The target was an anti-sigma factor antagonist.

Target sequence: MNINLDLEIIDDQLSKKLLLSGEIDAYTAPKLKEALLPLTKETGKEVIVDLENVKYMDSTGLGVFISALKSSKEHNSSFKLINLQERVERLFKITSLDKIMTIENSLRGGNK

Starting nanobody, numbered sequentially: EVQLLESGGGLVQPGGSLRLSCAASGFNFSSELMYWVRQAPGKGPEWVSTIDGDEGIPYYADSVKGRFTISRDNSKNTLYLQMNSLRAEDTAVYYCAKILYDDGGDYPAYRGQGTLVTVSS

In silico complex, binder last:
């Protein structure tokens, strides 16, 4: 059974929010990139990727977000990730991509 | 059978250059994000640089930006780190690494034995 990634774009005057649900891997990353990169090319808008319902991601997903970050800088848009689950957040920390990307996890309790 | 083998380390004076290589096997190298981490004596591991598998976009720690260049040759399954303008604080064992995908949450289990870089006058 194939693993799917569902995505929904919520567009308002100041931001575009991409809601993701499912898994990000080599099979789904092309769909994500095709949807995400055009959003980062609009000057003056904030692109927000909501990862609340993404429980798994691999290096192909990280590559898509690296491309999005580069595109946002080239087009003077901004780009951030929100609501990362713990497993996905650890991938950014292991690779230190959390130091170059804007990540906001306000939905978590934060207790350890 | 993931295998990563670093080479190219050695003793070099401040201001000098070294090129590290990492021979990779046992996985689809061309699709994988690869990175370098280093560990100086008495310190924890420090990420140095990352390069993605798709477009080959590099990122660097602030401490090495402008001096180090990460690159890859997918036809040879080899990752490189060109280190220029070396400083004493760059002394460390350098490891190439790939992402660990399990849900244990620890740092990567897929790294080589490392190659020692010593920068000393």
């Amino acid at each position: 059974m194939n693993i799917n990634l569902d995505l929904e774009i919520i567009d308002d005057q100041l931001s575009k929010k991409l809601l993701l649900s499912g898994e990000i891997d080599a099979y789904t990353a092309p769909k994500l990139k095709e949807a995400l990169l055009p959003l980062t090319k609009e000057t003056g808008k904030e692109v927000i990727v909501d990862l609340e319902n993404v429980k798994y991601m691999d290096s192909t997903g990280l590559g898509v977000f690296i491309s999005a970050l580069k595109s946002s800088k080239e087009h003077n848009s901004s780009f951030k990730l929100i609501n990362l689950q713990e497993r996905v957040e650890r991938l950014f920390k292991i690779t230190s991509l959390d130091k170059i990307m804007t990540i906001e996890n306000s939905l978590r309790g934060g207790n350890k | 059978e993931v295998q990563l083998l670093e080479s190219g380390g050695g003793l070099v004076q401040p201001g000098g250059s070294l090129r590290l290589s990492c021979a990779a096997s046992g996985f689809n190298f061309s699709s994988e994000l690869m990175y370098w981490v280093r560990q100086a004596p008495g310190k924890g591991p420090e990420w140095v640089s990352t390069i993605d598998g798709d477009e080959g976009i590099p990122y660097y720690a602030d401490s090495v930006k402008g001096r180090f260049t990460i690159s890859r040759d997918n036809s040879k399954n080899t990752l490189y780190l060109q280190m220029n303008s070396l400083r004493a604080e760059d002394t460390a064992v350098y490891y190439c690494a790939k992402i660990l995908y399990d849900d244990g949450g620890d740092y990567p289990a897929y790294r080589g034995q490392g190659t020692l870089v010593t920068v000393s006058s």

All structures and binding effects described here came from computation, not measurement.

## Step 1: D103W

D103W was predicted to leave the binder about as potent as the starting design. Asp103 in CDR3 only grazed the target's Arg87, and tryptophan found no lasting partner, so its large ring apparently had nothing to bury against. The substitution was not kept.

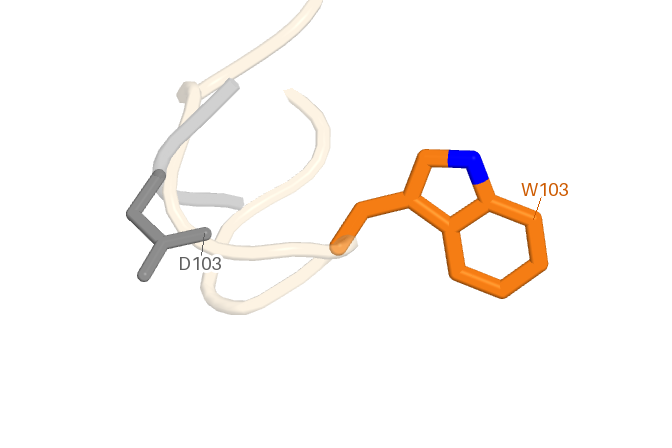
D103W, with the old binder overlaid on the new pose, the old side chain gray and the new orange; target residues, otherwise blue, are too distant to appear. In every panel, a dashed line is a polar contact in that particular model; a bond that most other predictions lack is treated as absent in the text.

## Step 2: I57Y

The I57Y variant was expected to bind far worse and was dropped. Ile57 in CDR2 had rested against the target's Ile66 and Lys70, one helical turn apart. With tyrosine, the binder could not be placed reliably, perhaps because the ring fitted that surface less well than a compact aliphatic group.

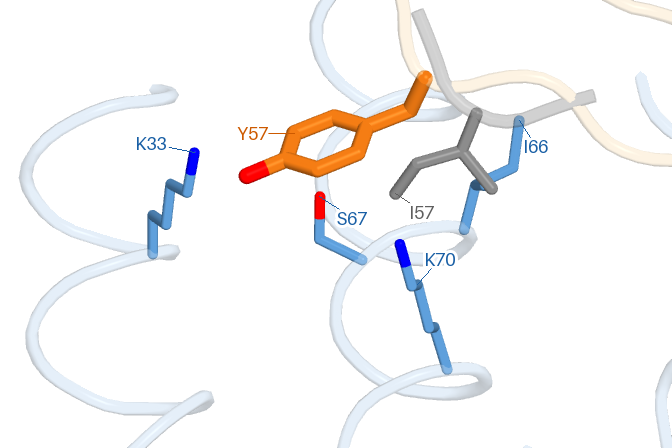
I57Y beside the target's Lys33, Ile66, Ser67 and Lys70.

## Step 3: Y35G, I57L and Y107G

Modeled together, Y35G, I57L and Y107G appeared to impair binding severely. The binder's Tyr35 had lightly contacted the target's Ile94 and Thr95, and its Tyr107 had brushed the same isoleucine. No convincing complex emerged. Losing two rings could have loosened the binder's surface, but the reshaped residue 57 may also have mattered. The starting design stayed.

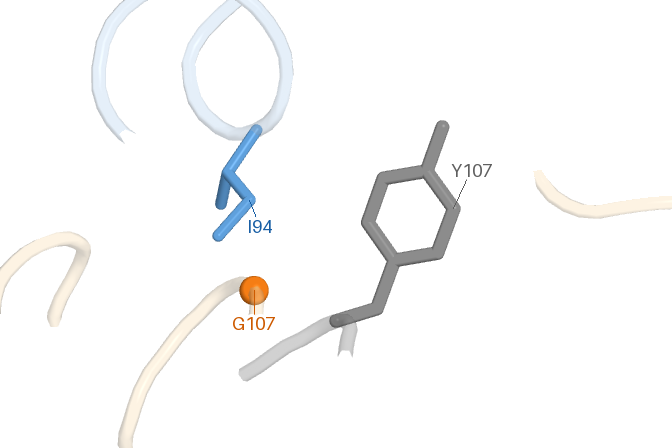
Y107G near the target's Ile94, with the variant overlaid on the earlier pose.

## Step 4: I99Q

The predicted outcome of I99Q was a greatly destabilized complex, and it was discarded. Ile99 in CDR3 had sat against the target's Leu91 and Thr95, whereas the variant had no dependable binding mode. Burying an amide there likely cost hydrogen bonds to water without replacing them.

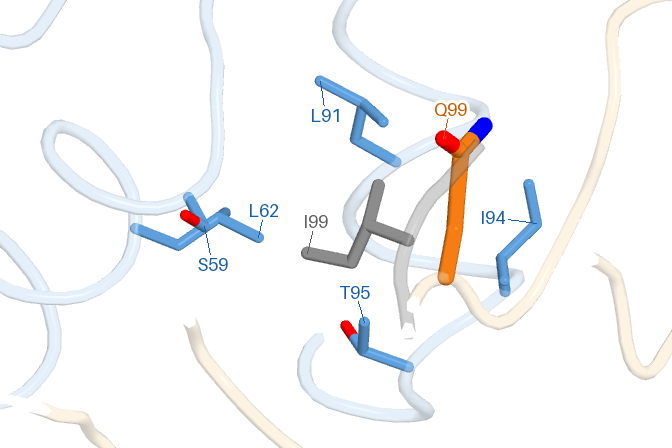
I99Q overlaid on the earlier pose, among target residues including Leu91, Ile94 and Thr95.

## Step 5: E32S, I57W and I99L

E32S, I57W and I99L were computed to make the binder much less potent, and none was retained. The binder's Glu32 had only skimmed the target's Ser59, while both isoleucines had supplied nonpolar packing. The variant's placement was uncertain. A bulky ring at 57 was a plausible cause after step 2, though it was not isolated.

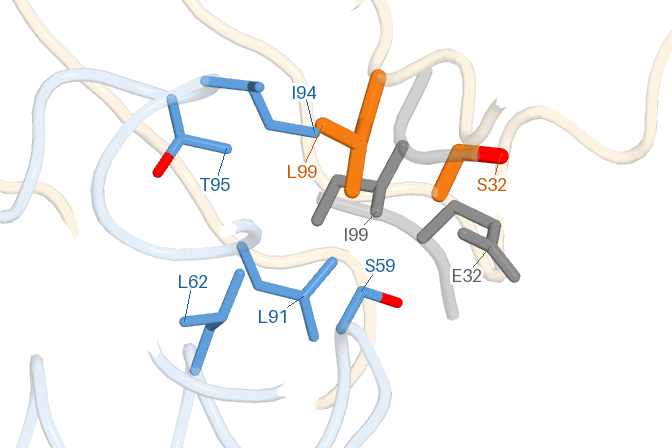
I99L and E32S with the target's Ser59, Leu62, Leu91, Ile94 and Thr95.

## Step 6: I57Q

The I57Q variant was predicted to bind far worse, so the starting design remained the best design so far. Packing against the target's Ile66 and Lys70 gave way to an unresolved interface. Since flexible, polar glutamine also fared badly, the position seemed to need hydrophobicity as well as a suitable shape.

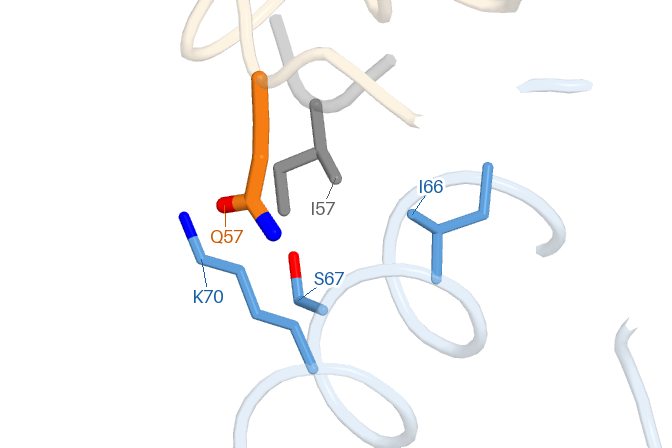
I57Q beside the target's Ile66, Ser67 and Lys70.

## Step 7: E32I, L33Q and I57V

In the model, E32I, L33Q and I57V appeared to weaken binding sharply and were set aside. Leu33 in CDR1 had nestled against the target's Leu62 and Thr95. Glutamine made that spot polar, valine shortened the binder's residue 57, and its residue 32 lost a charge. Any of these could explain why no clear docking arrangement remained.

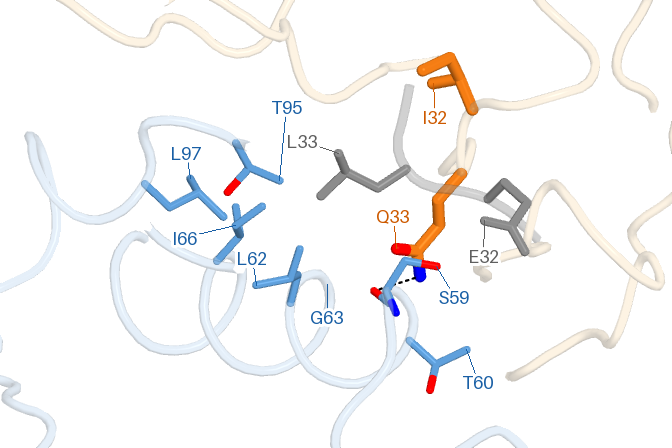
L33Q and E32I with target residues including Ser59, Leu62 and Thr95.

## Step 8: S31I

The computed outcome of S31I was a more stable complex, making this the best design so far. Ser31 in CDR1 had been in marginal contact with the target's Ser59 and Thr60, and isoleucine merely brushed Ser59. These contacts did not explain the gain.

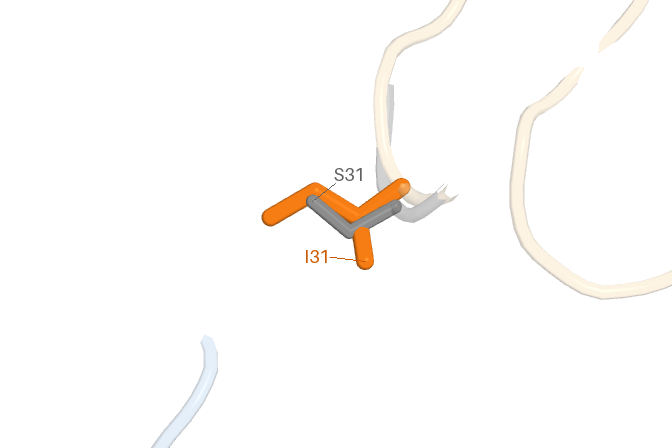
S31I, with no target residue near enough to be drawn.

## Step 9: L33R

L33R was expected to render the binder far less potent than the S31I design, and leucine stayed. Besides its nonpolar contacts, the binder's Leu33 had made a backbone hydrogen bond to the target's Ser59. Arginine yielded no trustworthy pose, plausibly because a long, charged side chain could not settle beside the target's Leu62.

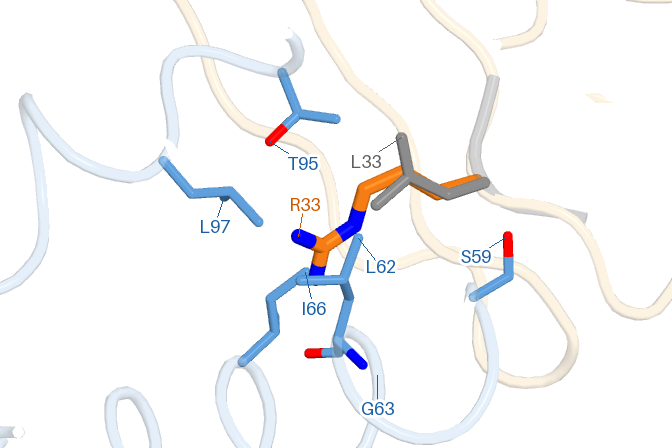
L33R overlaid on the earlier pose, near target residues including Ser59, Leu62 and Thr95.

## Step 10: I99V

The I99V variant was predicted to bind better, and the substitution was carried forward with S31I. The binder's Ile99 had leaned on the target's Leu91, Ile94 and Thr95. Valine kept only the Leu91 contact, while framework Trp47 gained one with the target's Lys99. Trimming one carbon while staying hydrophobic, unlike glutamine earlier, may have let the binder seat more comfortably.

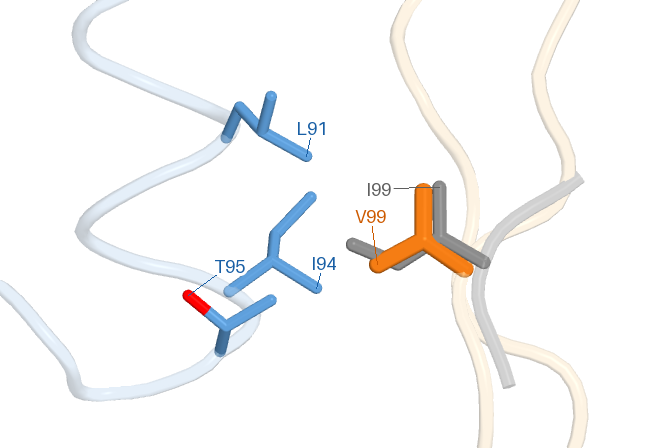
I99V with the target's Leu91, Ile94 and Thr95.

## Step 11: I31H, D52N and Y59E

When modeled, I31H, D52N and Y59E appeared to impair binding and were not kept. On the binder, His31 remained peripheral and Asn52 added a hydrogen bond to the backbone of the target's Gly63. Tyr59 in CDR2 had covered the target's Ile66, Leu69 and Ile100, but glutamate reached only Ile100.

Among other shifts, the binder's Leu33 lost its bond to the target's Ser59 and its packing against Thr95. Trading a ring for a charge on a hydrophobic patch was a likely, but unproven, cause.

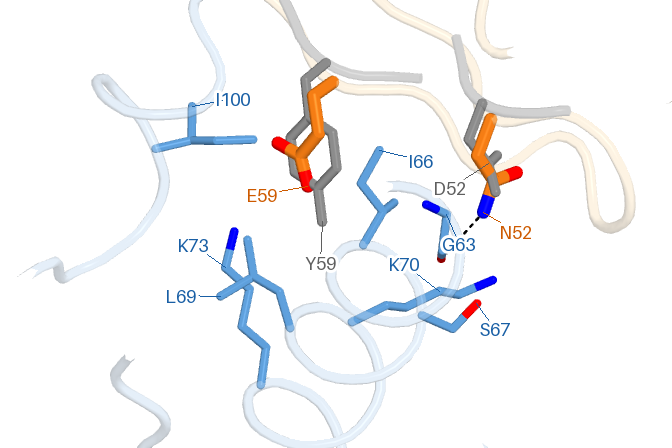
Y59E and D52N with target residues including Gly63, Ile66, Leu69 and Ile100.

## Step 12: L33H

L33H was predicted to destabilize the complex greatly and was dropped. Leucine had engaged the target's Ser59, Leu62 and Thr95, but the histidine variant could not be positioned with any certainty. As with arginine, a more polar side chain of different shape seemed unsuited to this site.

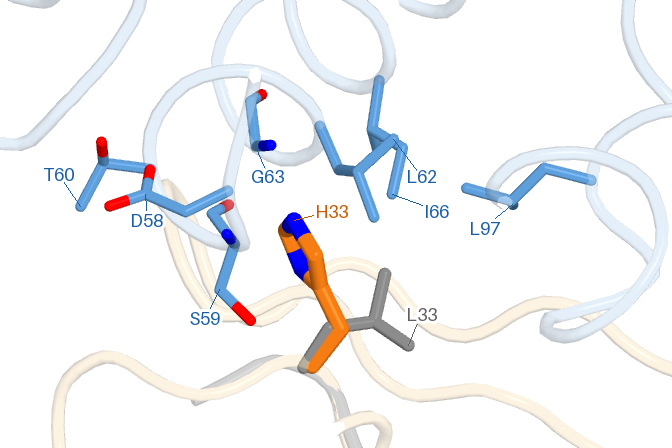
L33H overlaid on the earlier pose, near target residues including Ser59, Leu62 and Ile66.

## Step 13: D52S, G104N and P108S

Together, D52S, G104N and P108S were predicted to make the binder more potent, and all three joined the best design so far. Asp52 in CDR2 had lain against the target's Gly63 and Ile66, and serine retained the latter contact. In CDR3, Asn104 grazed the target's Arg87 as glycine had, and Ser108 newly brushed the target's Ile94. Removing a charge beside a hydrophobic residue could have helped, as could freeing the loop from proline, but neither was tested alone.

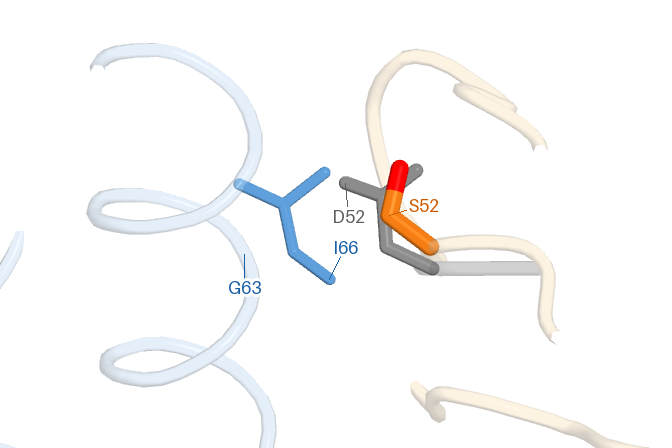
D52S beside the target's Gly63 and Ile66.

## Step 14: T50Q, Y59T and S108T

The variant with T50Q, Y59T and S108T was expected to bind far worse and was discarded. The binder's Thr50 and Ser108 had made only light contacts, whereas its Tyr59 had spanned the target's Ile66, Leu69 and Ile100 and hydrogen-bonded to the Lys70 backbone. No reliable complex remained. Threonine at 59 was presumably too short for those jobs, although the other substitutions may have contributed.

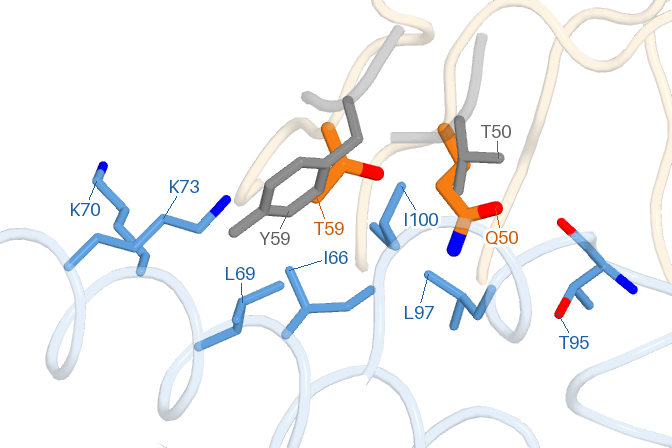
Y59T and T50Q with target residues including Ile66, Leu69, Lys70, Thr95 and Ile100.

## Step 15: I57Y

Modeled on the updated design, I57Y appeared to impair binding, though less drastically than in step 2. Tyrosine met the target's Ile66, Ser67 and Lys70 just as isoleucine had, and the binder's Asp106 gained contact with the target's Arg90. The contacts thus offered no clear reason for the loss. Isoleucine stayed.

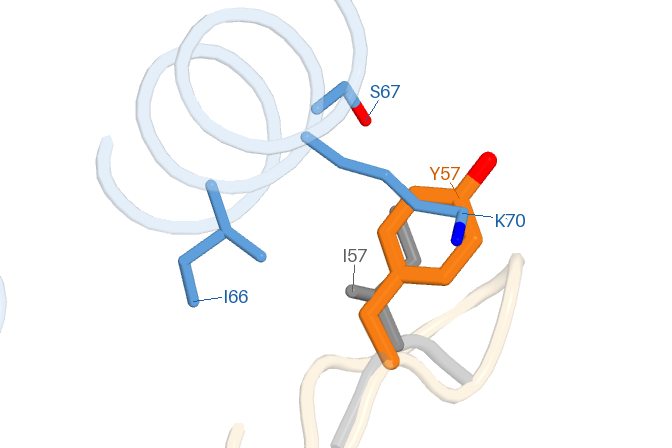
I57Y with the target's Ile66, Ser67 and Lys70.

## Step 16: G105D

The predicted outcome of G105D was a complex of about unchanged stability, so glycine was kept. Both residues at this CDR3 position hydrogen-bonded to the target's Arg87 through their backbone. The new carboxylate formed no salt bridge, which may be why it added nothing.

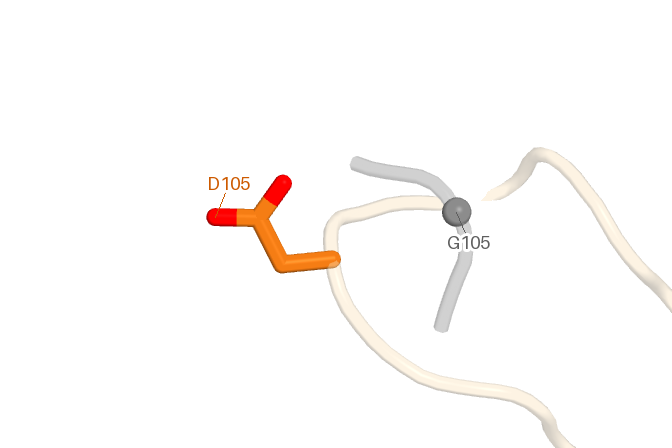
G105D, with the old binder overlaid on the new pose and no target residue close enough to draw.

## Step 17: D54G

D54G was computed to leave the binder about equally potent and was not adopted. Asp54 in CDR2 had originally formed a salt bridge with the target's Lys33 but by now scarcely reached it. Glycine made no persistent contact, so apparently little was lost.

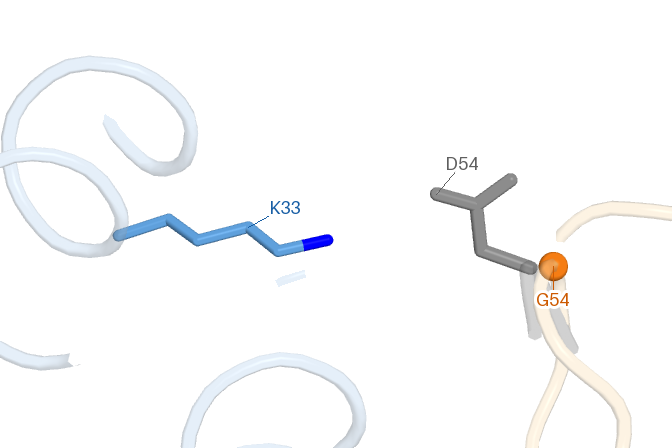
D54G near the target's Lys33.

## What the predictions favored

The best design overall carried S31I, D52S, I99V, G104N and P108S. It was predicted to bind far better than the start, with a confidently modeled interface.

Final sequence: EVQLLESGGGLVQPGGSLRLSCAASGFNFSIELMYWVRQAPGKGPEWVSTISGDEGIPYYADSVKGRFTISRDNSKNTLYLQMNSLRAEDTAVYYCAKVLYDDNGDYSAYRGQGTLVTVSS

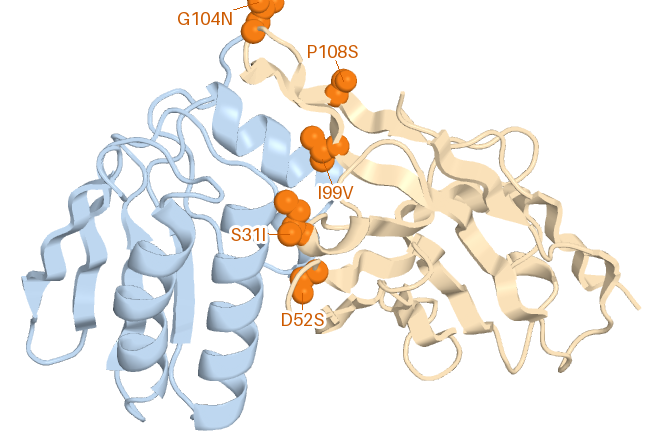
The whole final complex, with the target pale blue, the binder pale orange and side chains that differ from the start as orange spheres.

The predictions favored a closely fitted hydrophobic center. That meant the binder's Leu33 against the target's Leu62 and Thr95, its Ile57 against the target's Ile66 and Lys70, and its small Val99 against the target's Leu91. The binder's Tyr59 laid a ring across the target's Ile66, Leu69 and Ile100, though it was only ever replaced alongside other residues. Framework Trp47 added packing around the target's Ser96, Lys99 and Ile100.

Polar contacts surrounded this center. The binder's Glu55 and Asp106 paired with the target's Lys33 and Arg90, respectively, and its Tyr35, Tyr101 and Tyr107 hydrogen-bonded to the target's backbone. None of these was tested individually.

The models disfavored polar or charged replacements at binder positions 33 and 99, and a ring or an amide at 57. Substitutions at 54, 103 and 105 made little difference. The predicted gains came with modest changes, such as isoleucine at 31 and valine at 99, that kept the center hydrophobic.